A protein surface that mixes lysines and arginines with polar loops and small apolar side chains poses an awkward chemical problem: a partner must repay the cost of displacing water from each kind of group. The PH domain of human spectrin beta chain, non-erythrocytic 2, presents such a surface, here to a helical minibinder of 79 residues.

The target sequence is: QEQMEGMLCRKQEMEAFGKKAANRSWQNVYCVLRRGSLGFYKDAKAASAGVPYHGEVPVSLARAQGSVAFDYRKRKHVFKLGLQDGKEYLFQAKDEAEMSSWLRVVNAAIA

The binder starts as: QELSAPEQDAEAAEDFLEDLEEETGGRLSAAETQRRLERHLQRQREHRRRNREEDALMDEAQERLGPEGAVEFYQRYLA

All structures and binding outcomes are computational estimates, and none has been measured. Each candidate adds mutations to the parent sequence, meaning the best design so far, and is compared with it.

The variant D15E/M58F/P67I has far lower predicted affinity than the parent sequence. On the first helix, E15 trades a salt bridge with target K74 for one with R24, while F58 and I67 rest against target V51 and A49. Binder D55 and Y74 lose hydrogen bonds to target H54, which may outweigh the added packing.

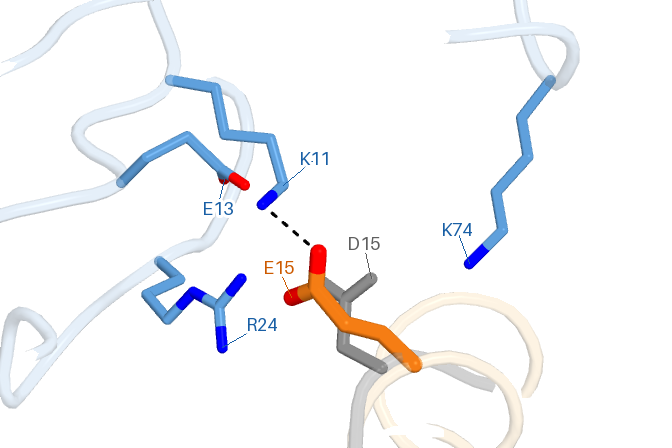
D15E is shown with the old side chain in gray, the new one in orange, and target K11, E13, R24 and K74 in blue. Each close-up shows one of several predicted models, with close polar atoms joined by dashes; the description keeps to bonds found in a majority of the models.

H47Q/N51Y/Q62F is predicted to improve binding greatly. Along the second helix, Q47 hydrogen-bonds to target N23, which histidine only grazes; Y51 extends its position's contact from target H54 to Y53; and F62 leaves target V51 for K45, A46 and A49. The rings plausibly bury more apolar surface than the amides they replace, although no single mutation can be credited. All three enter the parent sequence.

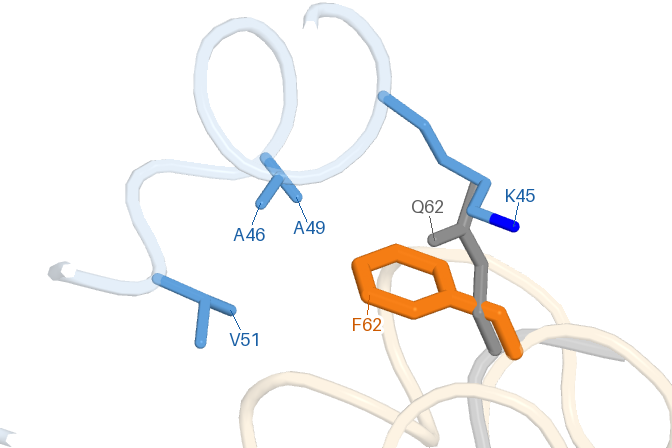
Q62F is shown near target K45, A46, A49 and V51, with the old binder laid onto the new pose.

Given T33I/Q44R, binding is expected to diminish. Position 33 makes no stable contact with either side chain. On the second helix, R44 hydrogen-bonds to target S25 in place of glutamine's bond to the A22 backbone, and binder Y51 loses target Y53. The longer, charged arginine may fit this loop less well.

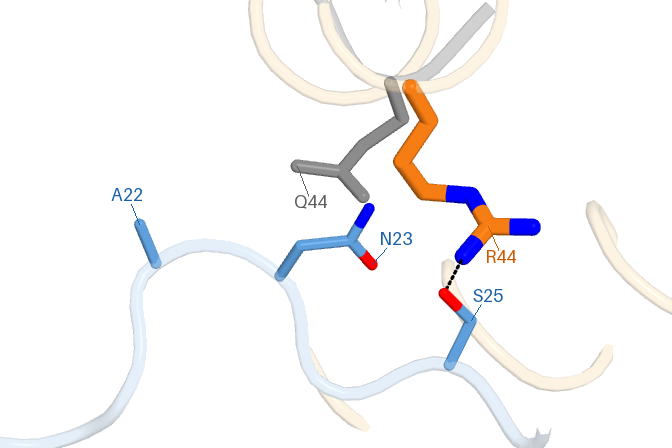
Q44R is shown beside target A22, N23 and S25.

For E11I/D19E, the prediction is a fall in affinity. I11 lies against target W26 but gives up the salt bridge to R75. E19 keeps the bridges to target K20 and R24, yet its extra length brings it near the target's acidic E13. Lost attraction and added repulsion could both contribute.

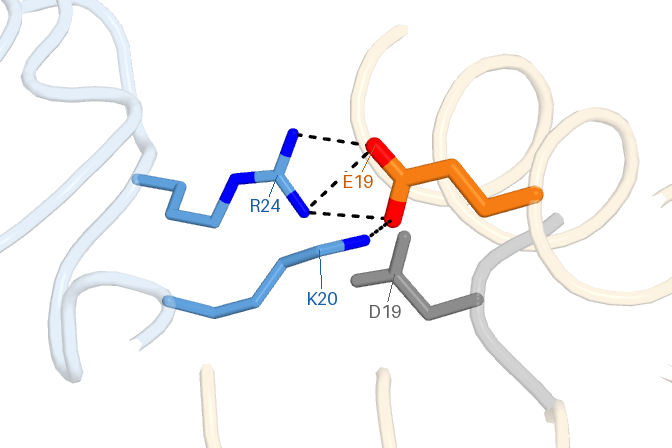
D19E is shown with target K20 and R24.

The variant L3D/F62H/Y74K shows a large drop in computed affinity. Near the binder's N-terminus, D3 gains a salt bridge to target R75. However, H62 retains only target K45, losing the alanines, and lysine at binder position 74 scarcely reaches target V51 and P52, which tyrosine covers. Polar replacements probably serve this apolar patch poorly.

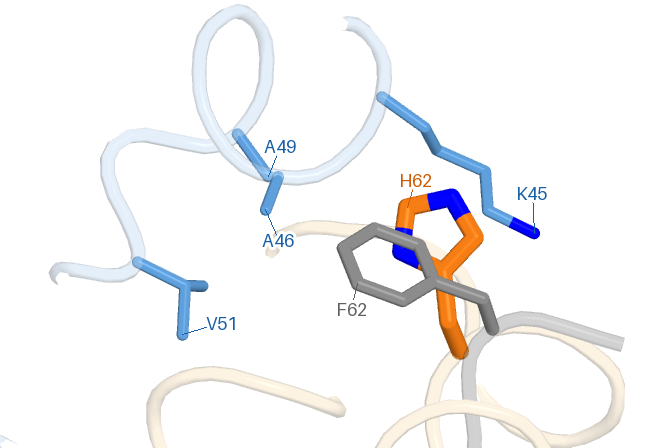
F62H is shown against target K45, A46, A49 and V51.

D19E/H40F/V71Y has essentially no effect on predicted binding. E19 adds a bridge to target K11 while approaching E13, F40 comes to lie against target R24, and Y71 moves from target A49 to G50 and V51. Binder E14 and E22 lose salt bridges, so gains and losses may cancel. The parent sequence is unchanged.

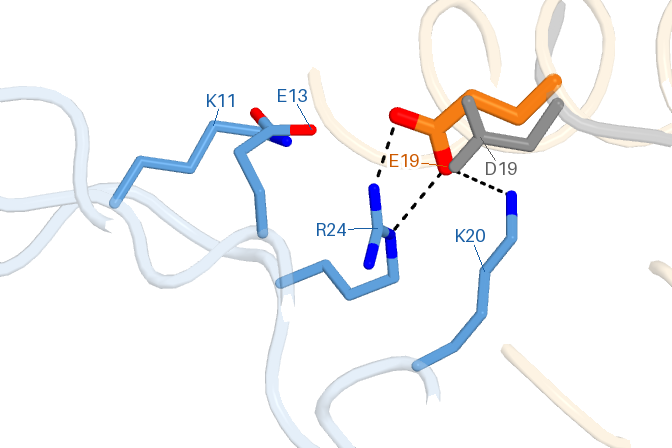
D19E is shown among target K11, E13, K20 and R24, with the old binder laid onto the new pose.

Given D15E/P67K, slightly improved binding is expected, and both mutations are carried forward. The longer E15 pairs with target R24 as well as K11. On the third helix, K67 hydrogen-bonds to target S48 and leans on A49, which proline only brushes. D15E also occurs in the first candidate, suggesting that the decline there reflects its companions or its background.

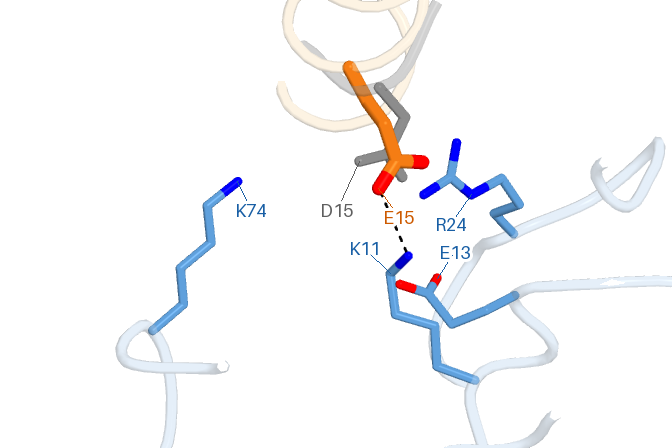
D15E is shown with target K11, E13, R24 and K74.

For A5E/E38Q/V71Y, computed affinity stays about level, and nothing is retained. Positions 5 and 38 remain out of regular contact, while Y71 again exchanges target A49 for G50 and V51. The binder's N-terminal Q1 and E2 lose contacts with target R75, Q27 and N28. The larger ring brings no evident net benefit in this combination.

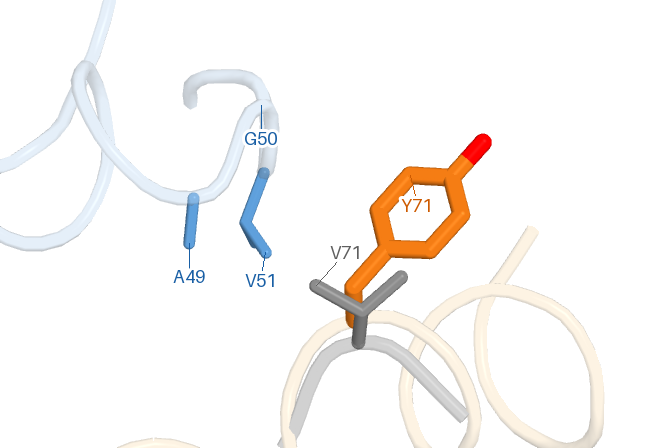
V71Y is shown beside target A49, G50 and V51.

The variant E15Y/Q47S/Y51L has sharply decreased affinity in the prediction. Y15 touches target K11 and R24 and hydrogen-bonds to Y72, but a neutral ring cannot preserve glutamate's salt bridges. The short S47 loses target N23, and L51 keeps target H54 without Y53. Charge pairing, hydrogen bonding and aromatic contact suffer together, so their shares cannot be separated.

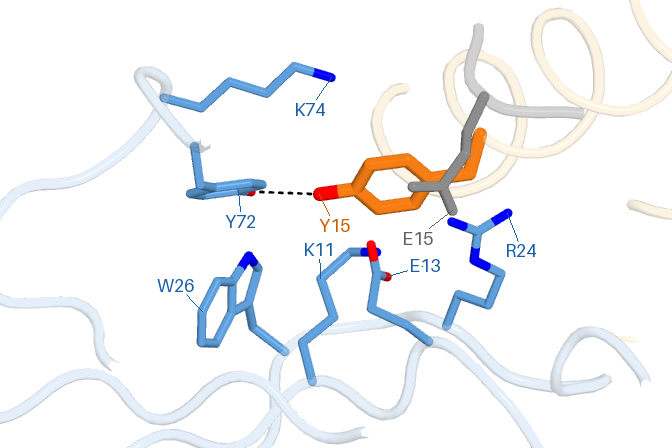
E15Y is shown among target K11, E13, R24, W26, Y72 and K74.

E23Q/Y51L/K67Q weakens modelled binding. Position 23 has no lasting contact before or after. Leucine at 51 again misses target Y53, and Q67 stays against target A49 but lacks lysine's hydrogen bonds to S48. The result is consistent with a preference for a broad ring at 51, although the change at 67 may also matter.

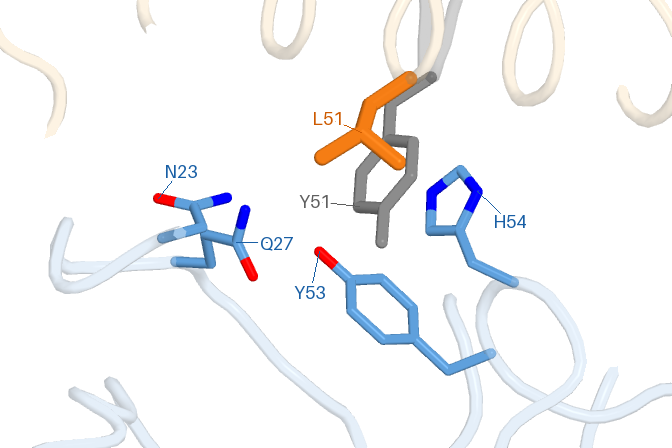
Y51L is shown with target N23, Q27, Y53 and H54.

Given L3Q/Y51S, the expectation is weaker binding. Q3, in the binder's opening loop, gains contact with target W26. S51 hydrogen-bonds to target H54 but surrenders tyrosine's packing against both Y53 and H54. A small hydroxyl group, which must compete with water, seems a poor substitute for that aromatic surface.

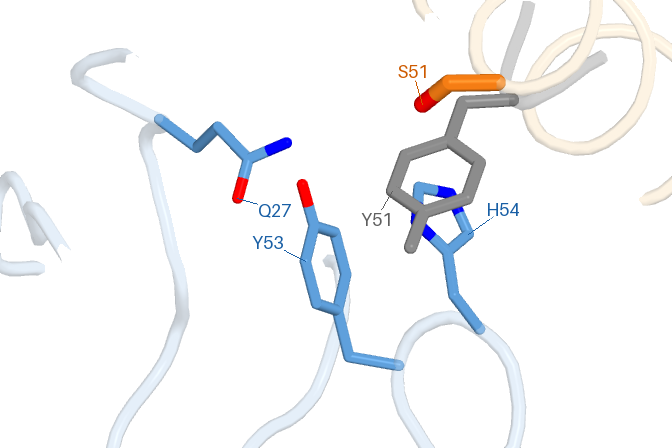
Y51S is shown beside target Q27, Y53 and H54.

For E15D/Q34L/Q44K, predicted affinity goes down. D15 keeps the bridges to target K11 and R24, position 34 stays off the interface, and K44 still bonds to the target's A22 backbone while exchanging packing against N23 for a hydrogen bond. These local contacts do not readily explain the decline.

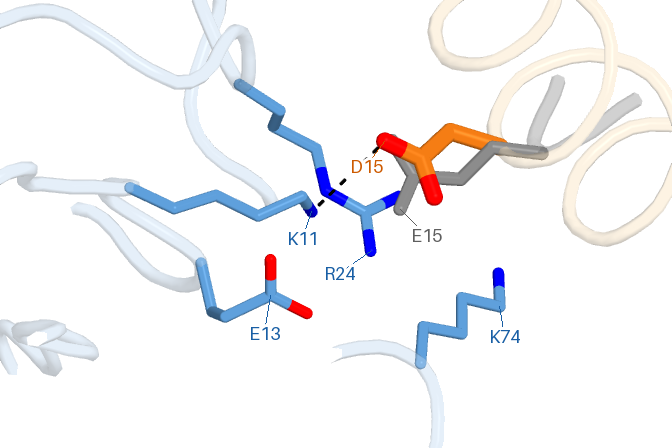
E15D is shown with target K11, E13, R24 and K74.

The variant S4P/E21F/V71Y has slightly higher computed affinity and becomes the parent sequence. Y71 lies over target G50 and V51 instead of valine's A49, while positions 4 and 21 make no sustained contact. Because V71Y also appears in two neutral candidates, the gain cannot simply be assigned to it. P4 or F21 might influence the binder's own conformation, but the contacts leave this open.

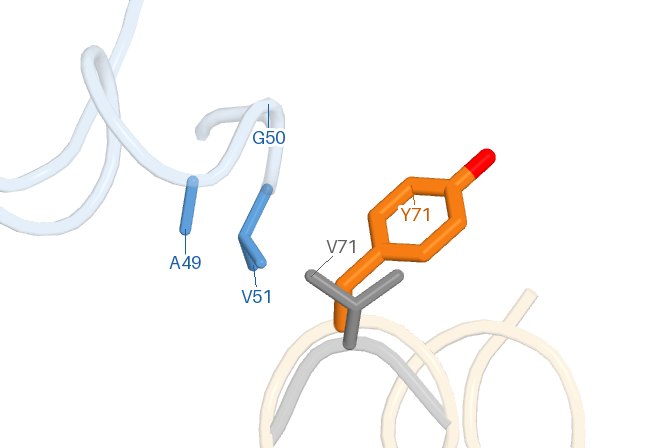
V71Y is shown against target A49, G50 and V51.

E11Y/Q44H/K67H is predicted to weaken binding greatly. Y11 gains a hydrogen bond to target R75 where glutamate makes only glancing contacts, and H67 preserves lysine's interactions with target S48 and A49. H44, however, loses glutamine's hydrogen bonds to target A22 and N23. That loss is a plausible cause, alongside rearranged contacts at the binder's N-terminus.

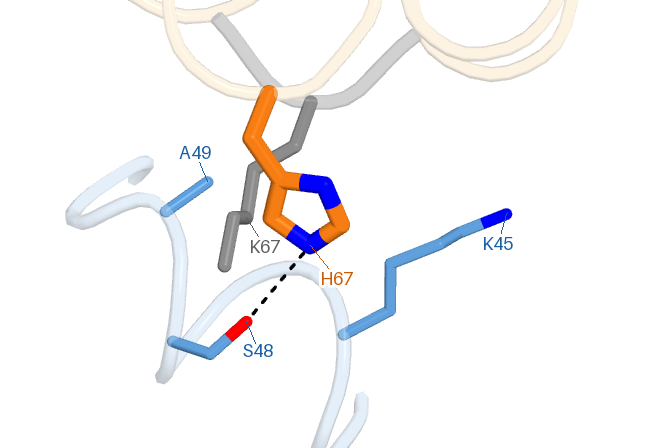
K67H is shown near target K45, S48 and A49.

Given E15D/Q47H/E54T, binding is expected to decline. D15 bridges to target K74 in place of R24, H47 forfeits the hydrogen bond to target N23, and T54 touches target H54 without glutamate's hydrogen bond. The second helix appears to benefit from polar groups with the right reach and geometry.

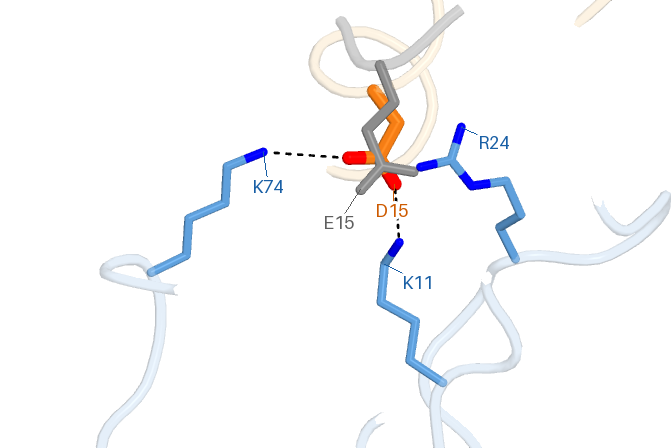
E15D is shown with target K11, R24 and K74.

For E2F/E15D/K67P, the calculation points to lower affinity. F2 spreads across target W26, Q27 and N28 but loses the hydrogen bond to the N28 backbone. D15 again exchanges target R24 for K74, and P67, which has no hydrogen-bond donor, releases target S48. The added aromatic contact apparently fails to repay these losses.

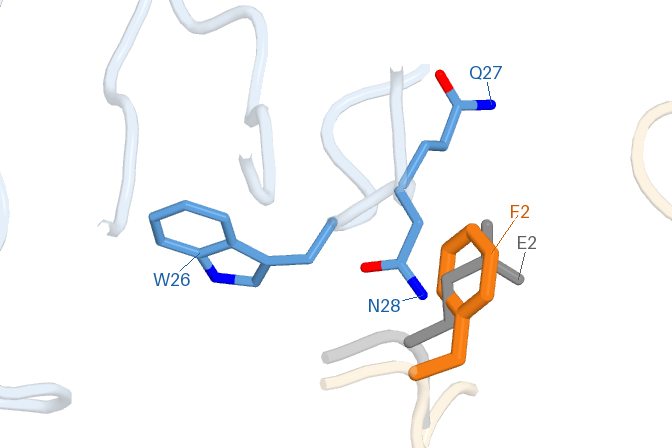
E2F is shown beside target W26, Q27 and N28.

The variant Q44M/A61F has reduced predicted affinity relative to the parent sequence. Position 61 has no steady partner on the target in either form. Methionine resembles glutamine in size but lacks its amide, and the hydrogen bonds to target A22 and N23 disappear. This suggests that the amide matters, although an indirect effect of F61 remains possible.

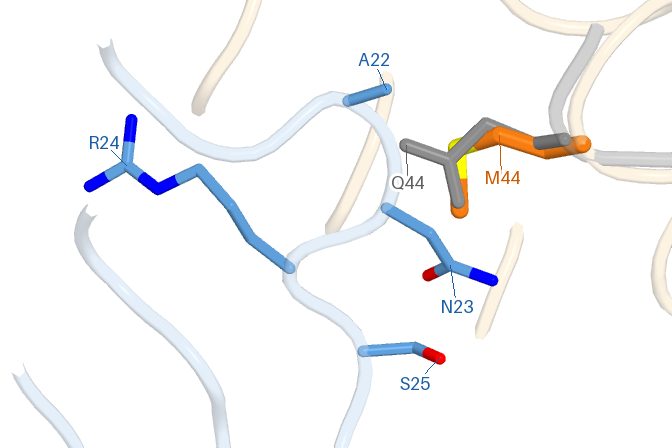
Q44M is shown with target A22, N23, R24 and S25.

The best design overall carries S4P/D15E/E21F/H47Q/N51Y/Q62F/P67K/V71Y. Its interface is modelled with confidence, and it is predicted to bind far better than the starting design.

Its sequence is: QELPAPEQDAEAAEEFLEDLFEETGGRLSAAETQRRLERHLQRQREQRRRYREEDALMDEAFERLGKEGAYEFYQRYLA

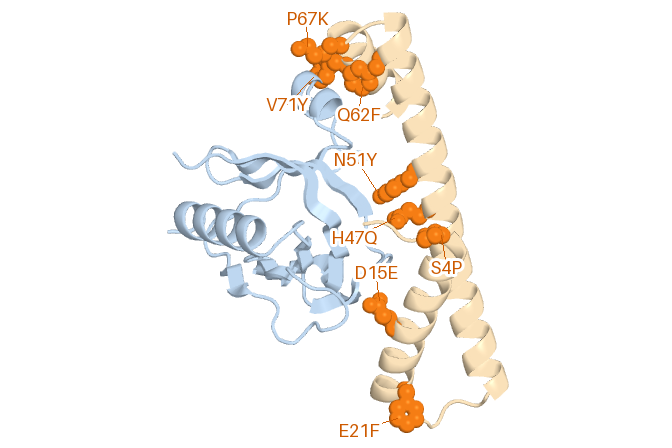
The final complex is shown with the target in pale blue, the binder in pale orange and the side chains that differ from the start as orange spheres.

The predictions favor a binder that meets each part of this site with a different chemistry, although every positional preference is inferred from mutations made in groups. On the first helix they favor acids: E14, E15 and D19 pair with target K74, K11, R24 and K20, and glutamate is tentatively preferred to aspartate at 15. On the second helix they favor glutamines at 44 and 47, which hydrogen-bond to the target loop at A22 and N23, supported by binder E54 and D55 at target H54.

Further along, they favor aromatic rings, with binder Y51 against target Y53 and H54, and binder F62 against target K45, A46 and A49. Binder M58, Y71 and Y74 surround target V51, though valine does about as well at 71, and binder K67 offers a hydrogen bond to target S48.

Candidates fare worse in the predictions when they replace either glutamine, remove the charge at 15, shrink the side chain at 51, or put more polar residues at 62 and 74. In those candidates, new contacts elsewhere do not make up for what is given away.